The target is GlpE, a thiosulfate sulfurtransferase from Alteromonas.

Target sequence: MTTFTHITCEQLNAERDQWTLVDIRDRQSFELAHVEGAIAIDNDNVAQFLSETSNEQPVAVMCYHGISSQQAAAFLNQQGLQNVATVDGGFEYWRQHFAVTTEK

Starting minibinder: SEETVLEEASETVTHNGIEYDIRVLLVEIGDTLAVKVDVKAPSDKKYEPAFGFFDPNKKVPKAFFEIVKAKLKEINGDINAFVQAVLKEAQQ

Structure prediction before any mutation:
């Protein structure tokens, strides 16, 4: 039984409004550039994020290359989120194909 | 706690046209053993941690390291399949 699914950057871009997007890269990398509306998540704020997020809310997890986001997605599913996806290719793929922002 | 690398295995894997270096480490952190997987893409200056397992609840961290090492050698261009296999193995 899978604990999370895979979503491409293309699908995320087309369905952006449907996904709460979390970014697990380090803060400095996030501040340099990230997907608009992404939420920077780390060990200090993940509990608050979970408390504020409905278990039914679709959540996509982005990292650098779409690899470490898979363990993070499994963790979020274990914490109760019912629809979690890892973003294949991560931010490195996204920034080569789609818009990024520095604003938060 | 200070981390000491006891064993390491690595492979270069081409996944979707990109050549990644993947390494699996058996490390000692204090009195505990852990298995770590790190990934380095061509654009990276250093390895980035992908995921890790420390084992207060597993009986044999060395045995888990050997299983992950074997899976690493068997990657056939599909890092996602490797990650899924490791995550599944970790649940046992």
């Amino acid at each position: 039984m899978t604990t999370f699914t895979h979503i491409t950057c293309e699908q995320l871009n087309a369905e952006r409004d449907q996904w709460t997007l979390v970014d697990i890269r380090d803060r400095q990398s996030f501040e340099l550039a990230h997907v608009e509306g992404a939420i920077a998540i780390d060990n200090d704020n993940v509990a608050q994020f979970l408390s504020e997020t409905s278990n039914e809310q679709p959540v996509a997890v982005m990292c650098y290359h779409g690899i470490s986001s898979q363990q993070a997605a499994a963790f979020l599913n274990q914490q109760g989120l019912q629809n979690v996806a890892t973003v294949d290719g991560g931010f490195e793929y996204w920034r080569q194909h789609f818009a990024v922002t520095t604003e938060k | 706690s200070e981390e000491t690398v006891l064993e390491e295995a690595s492979e270069t894997v081409t996944h979707n046209g990109i050549e990644y270096d993947i390494r699996v480490l058996l490390v000692e952190i204090g009195d505990t053993l852990a298995v770590k997987v790190d990934v380095k893409a061509p654009s990276d200056k250093k390895y980035e941690p992908a995921f890790g397992f420390f084992d207060p609840n597993k009986k044999v961290p060395k045995a888990f390291f050997e299983i992950v090492k074997a899976k690493l050698k068997e990657i056939n261009g599909d890092i996602n399949a490797f990650v899924q296999a490791v995550l599944k193995e970790a649940q046992q």

The site centres on the target's loop residue His65 and the adjoining helix bearing Ile67, Gln70 and Gln71, with Phe4 and His6 nearby. The 92-residue binder meets it with strands, a loop and its second helix. All structures and binding effects here are computed, and only experiments could confirm them.

## Trial 1: Position 83

What does methionine in place of Val83 do?

Prediction: The design binds much more tightly. On the second helix, valine touches only target Gln70, while methionine also reaches Ile67, as binder Tyr20 now does. The longer side chain probably buries this hydrophobic spot better. This becomes the running best.

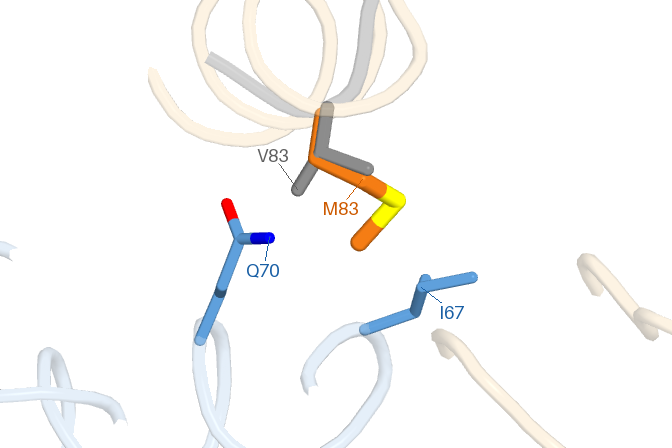
Methionine (orange) in place of Val83 (gray), with target Ile67 and Gln70 (blue). Here and below, any dashes link polar atoms that lie close in one sampled model; the discussion ignores those that don't recur across predictions.

## Trial 2: Position 80

How does tyrosine in place of Asn80 fare?

Prediction: It binds much more weakly and is dropped. Tyrosine keeps target His6, adds Gly66, Ile67 and Asp88, and hydrogen-bonds to the target backbone. However, asparagine's hydrogen bond to target Gln70 disappears, and binder Tyr20 loses target Ile67. These losses may outweigh the additions.

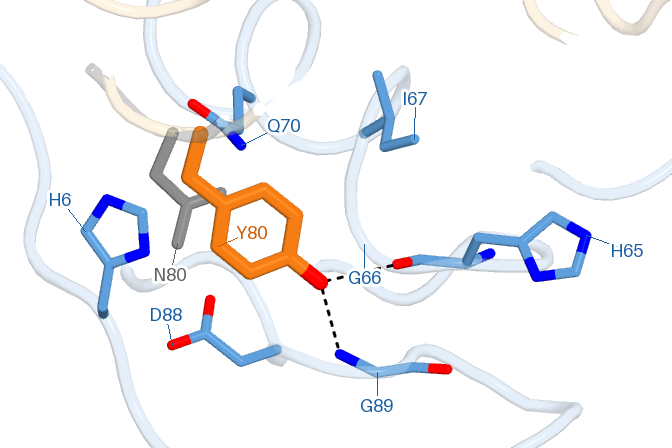
Tyrosine in place of Asn80, with target His6, Ile67, Gln70 and Asp88.

## Trial 3: Position 87

What about alanine in place of Leu87?

Prediction: Binding is far weaker, so leucine stays. From the second helix it rests against target Phe4, Gln70 and Gln71. Alanine is probably too short to cover them, and this variant cannot be placed reliably.

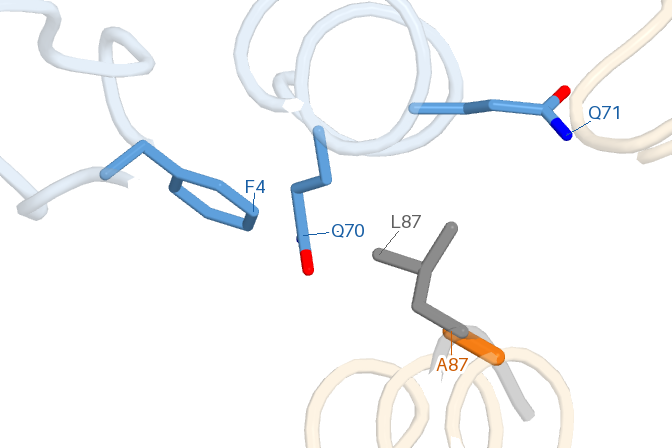
Alanine in place of Leu87, with target Phe4, Gln70 and Gln71.

## Trial 4: Positions 20 and 52

What follows from phenylalanine in place of both Tyr20 and Gly52?

Prediction: The design binds more tightly, and both mutations carry forward. These strand positions keep their contacts, 20 against target His65 and Ile67, and 52 through a backbone hydrogen bond to target Gln71. Target Ser68 gains a hydrogen bond from binder Glu48 and packing from binder Ala50. The strand may sit better, though neither mutation can be credited alone.

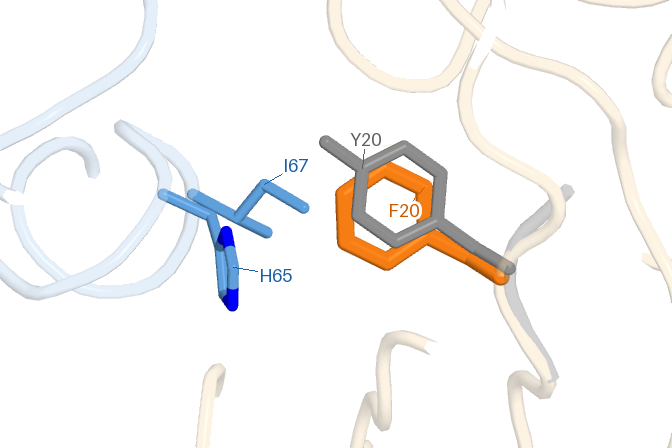
Phenylalanine in place of Tyr20, with target His65 and Ile67.

## Trial 5: Positions 80 and 87

What happens with glutamine in place of Asn80 and serine in place of Leu87?

Prediction: Binding weakens greatly, and neither is kept. No dependable arrangement emerges. Glutamine may be too long for the hydrogen bond to target Gln70, and serine too small and polar for target Phe4.

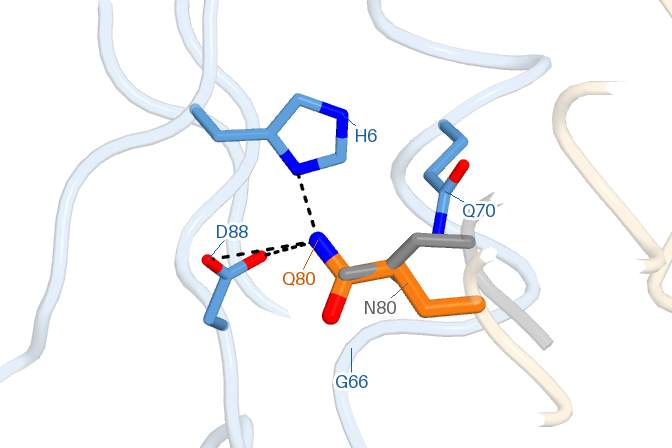
Glutamine in place of Asn80, with target His6, Gly66, Gln70 and Asp88.

## Trial 6: Position 16

What does lysine in place of Asn16 do?

Prediction: Binding is about the same, and the running best stands. This loop position, previously without a steady partner, forms a salt bridge to target Asp88. The cost of drawing charges away from water may cancel their attraction.

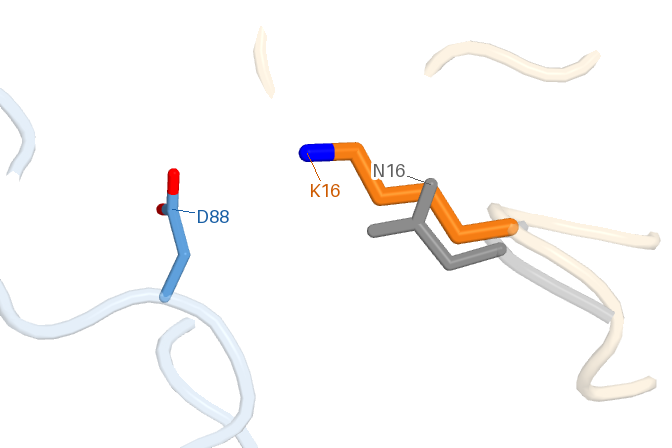
Lysine in place of Asn16, with target Asp88.

## Trial 7: Positions 20 and 60

How about tyrosine in place of Phe20 and lysine in place of Val60?

Prediction: This variant binds much more weakly and is discarded. Either ring touches target His65 and Ile67, and position 60 has no lasting target contact before or after. The contacts leave the loss unexplained, though lysine might unsettle the binder's first helix.

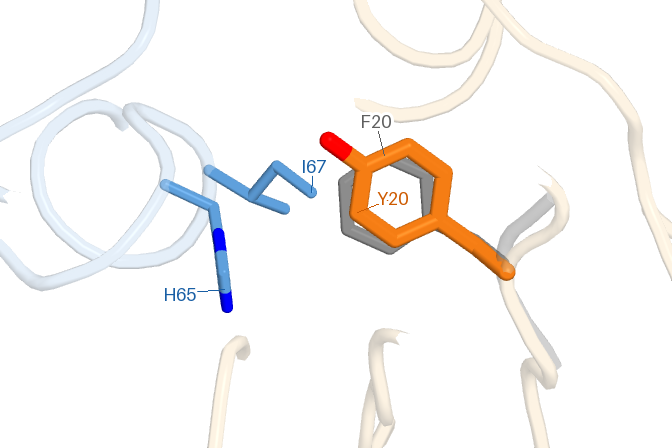
Tyrosine in place of Phe20, with target His65 and Ile67.

## Trial 8: Positions 11 and 61

What comes of lysine in place of Glu11 and valine in place of Pro61?

Prediction: The design binds more tightly and becomes the running best. Neither position steadily touches the target, before or after, so contacts offer no explanation. Removing proline might stabilise the first helix, or the first strand's charge reversal might help.

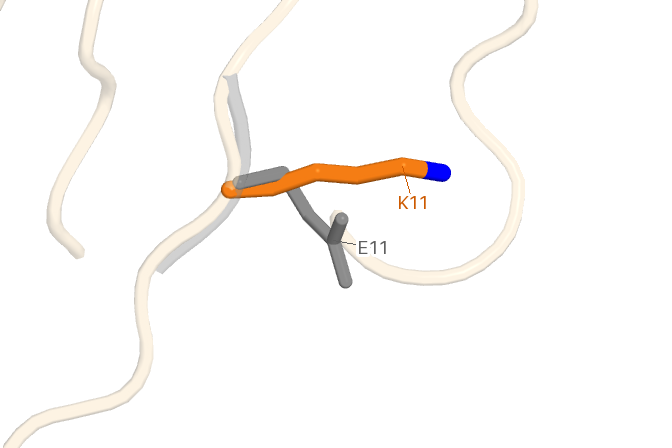
Lysine in place of Glu11, with no target residue close enough to show.

## Trial 9: Position 44

How does glutamate in place of Asp44 fare?

Prediction: It binds more weakly, so aspartate remains. Both acids touch and hydrogen-bond to target His65 from a binder loop. With the contacts unchanged, the cost of ordering a longer side chain is only a possible cause.

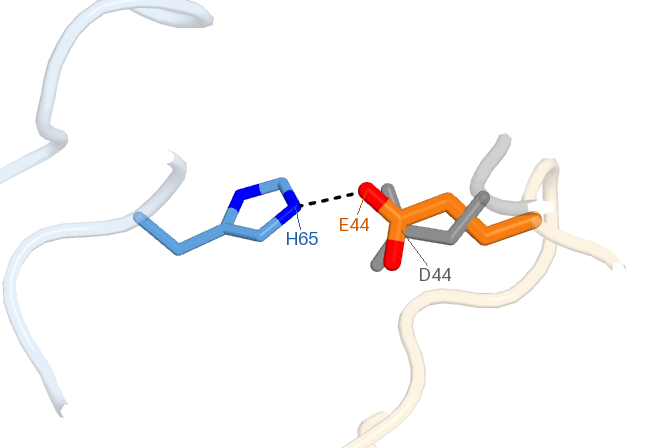
Glutamate in place of Asp44, with target His65.

## Trial 10: Positions 49 and 87

What about phenylalanine in place of both Pro49 and Leu87?

Prediction: Binding is much weaker, and both are dropped. Position 49 still only grazes target Ser68, and 87 still meets target Phe4, Gln70 and Gln71. A rigid ring may fit poorly at either position, but the contacts do not show why.

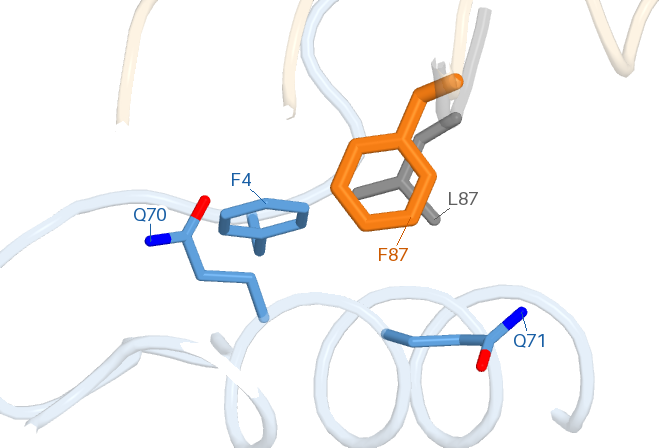
Phenylalanine in place of Leu87, with target Phe4, Gln70 and Gln71.

## Trial 11: Positions 16 and 76

What happens with lysine in place of Asn16 and glutamate in place of Asn76?

Prediction: Affinity is essentially unchanged, and neither is kept. The salt bridge to target Asp88 returns, again without evident benefit, while loop position 76 still lacks a steady target partner.

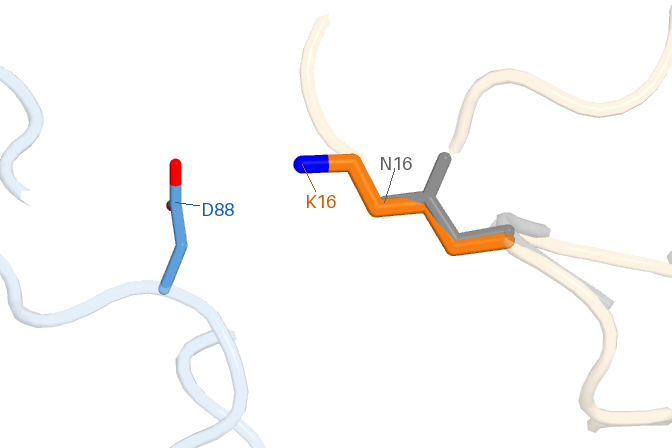
Lysine in place of Asn16, with target Asp88.

## Trial 12: Positions 48 and 50

What follows from aspartate in place of Glu48 and glutamine in place of Ala50?

Prediction: The design binds far more weakly and is set aside. Both original strand residues touch target Ser68, with glutamate hydrogen-bonding to it and lying against target Tyr64. The variant's placement is uncertain, but aspartate may fall short, or glutamine may crowd the serine.

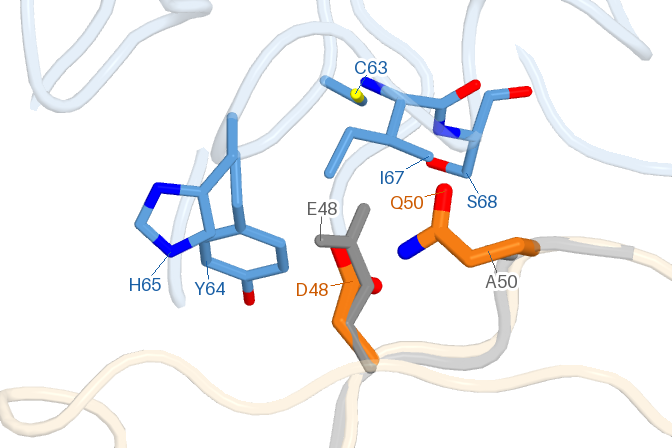
Aspartate in place of Glu48 and glutamine in place of Ala50, with target Tyr64 and Ser68.

## Trial 13: Positions 44 and 48

How about serine in place of Asp44 and lysine in place of Glu48?

Prediction: Binding falls sharply, so both acids stay. No convincing complex forms in the model, plausibly because their hydrogen bonds to target His65 and Ser68 are disrupted.

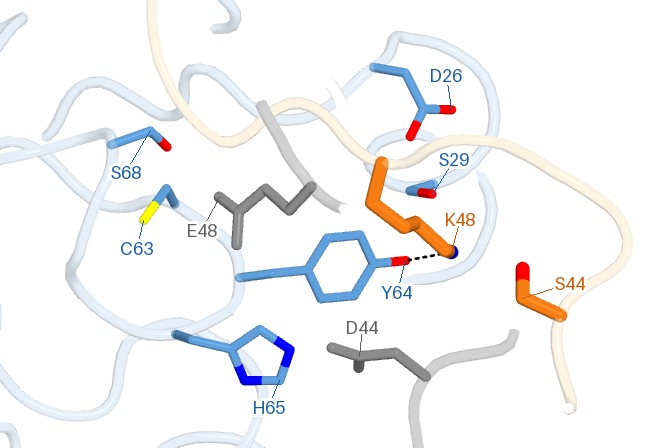
Serine in place of Asp44 and lysine in place of Glu48, with target Tyr64, His65 and Ser68.

## Trial 14: Positions 20 and 80

What comes of histidine in place of Phe20 and tyrosine in place of Asn80?

Prediction: This variant binds much more weakly, and the running best holds. Its contacts cannot be assigned reliably. Tyrosine at 80 is costly alone in trial 2 and could suffice, while polar histidine may also suit target Ile67 less well.

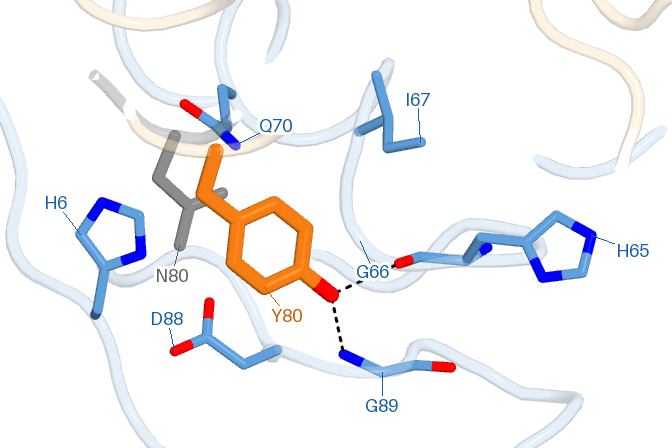
Tyrosine in place of Asn80, with target His6, His65, Ile67 and Gln70.

## Trial 15: Positions 39 and 80

What do leucine in place of Val39 and alanine in place of Asn80 do?

Prediction: They weaken binding greatly and are discarded. The binder finds no trustworthy position. Alanine cannot supply asparagine's hydrogen bond to target Gln70, and leucine may crowd target Ile67, which valine touches from the third strand.

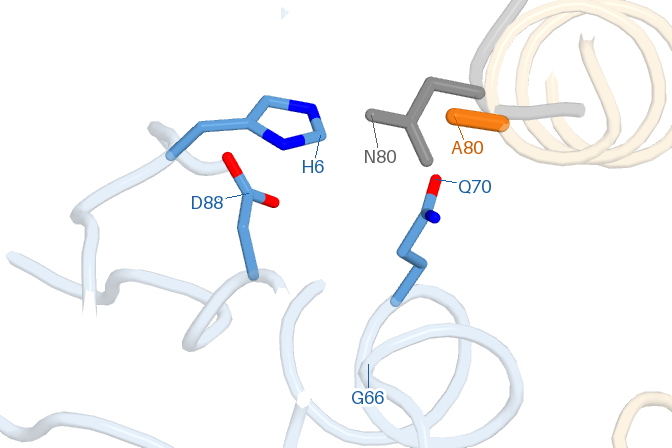
Alanine in place of Asn80, with target His6 and Gln70.

## Trial 16: Positions 44 and 83

What happens with asparagine in place of Asp44 and valine in place of Met83?

Prediction: The design binds far more weakly, and neither mutation is kept. Its geometry is uncertain. Valine reverses trial 1, probably giving up target Ile67, while asparagine removes the charge beside target His65.

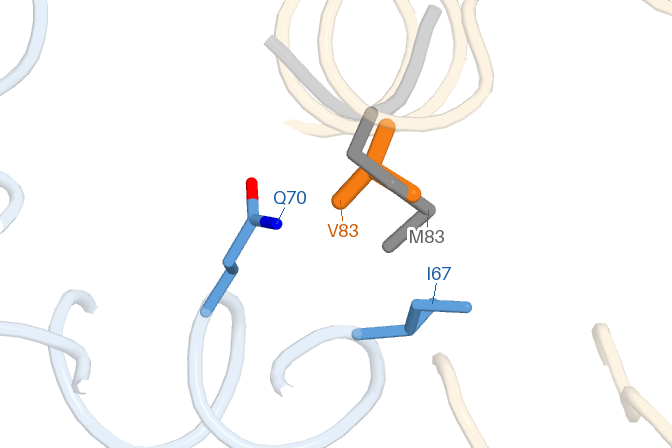
Valine in place of Met83, with target Ile67 and Gln70.

## What the target favors

The overall best comes from trial 8. Carrying Lys11, Phe20, Phe52, Val61 and Met83, it is predicted to bind much more tightly than the start.

Final sequence: SEETVLEEASKTVTHNGIEFDIRVLLVEIGDTLAVKVDVKAPSDKKYEPAFFFFDPNKKVVKAFFEIVKAKLKEINGDINAFMQAVLKEAQQ

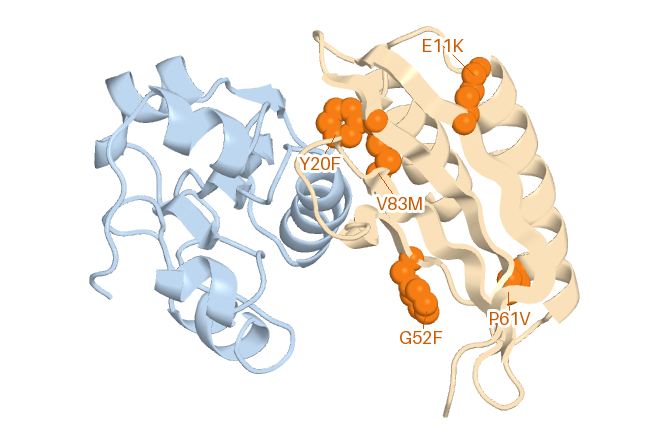
The final complex, with the target pale blue, the binder pale orange and mutated side chains as orange spheres.

The predictions favor hydrophobic cover of target Ile67 by binder Phe20, Val39, Ile79 and especially the long, flexible Met83. They also favor leucine at 87 against target Phe4, Gln70 and Gln71, with binder Phe51 and the backbone at 52 also engaging that last glutamine.

Around this core, they prefer particular hydrogen-bonding side chains: binder Asn80 for target Gln70, Asp44 for target His65, and Glu48, beside a small Ala50, for target Ser68. Support for the residues at 11, 20, 39, 48, 50, 52 and 61 comes only from paired mutations.

The predictions argue against a bulky ring at 80, a small side chain at 87 and a longer acid at 44, and show no clear reward for a salt bridge to target Asp88.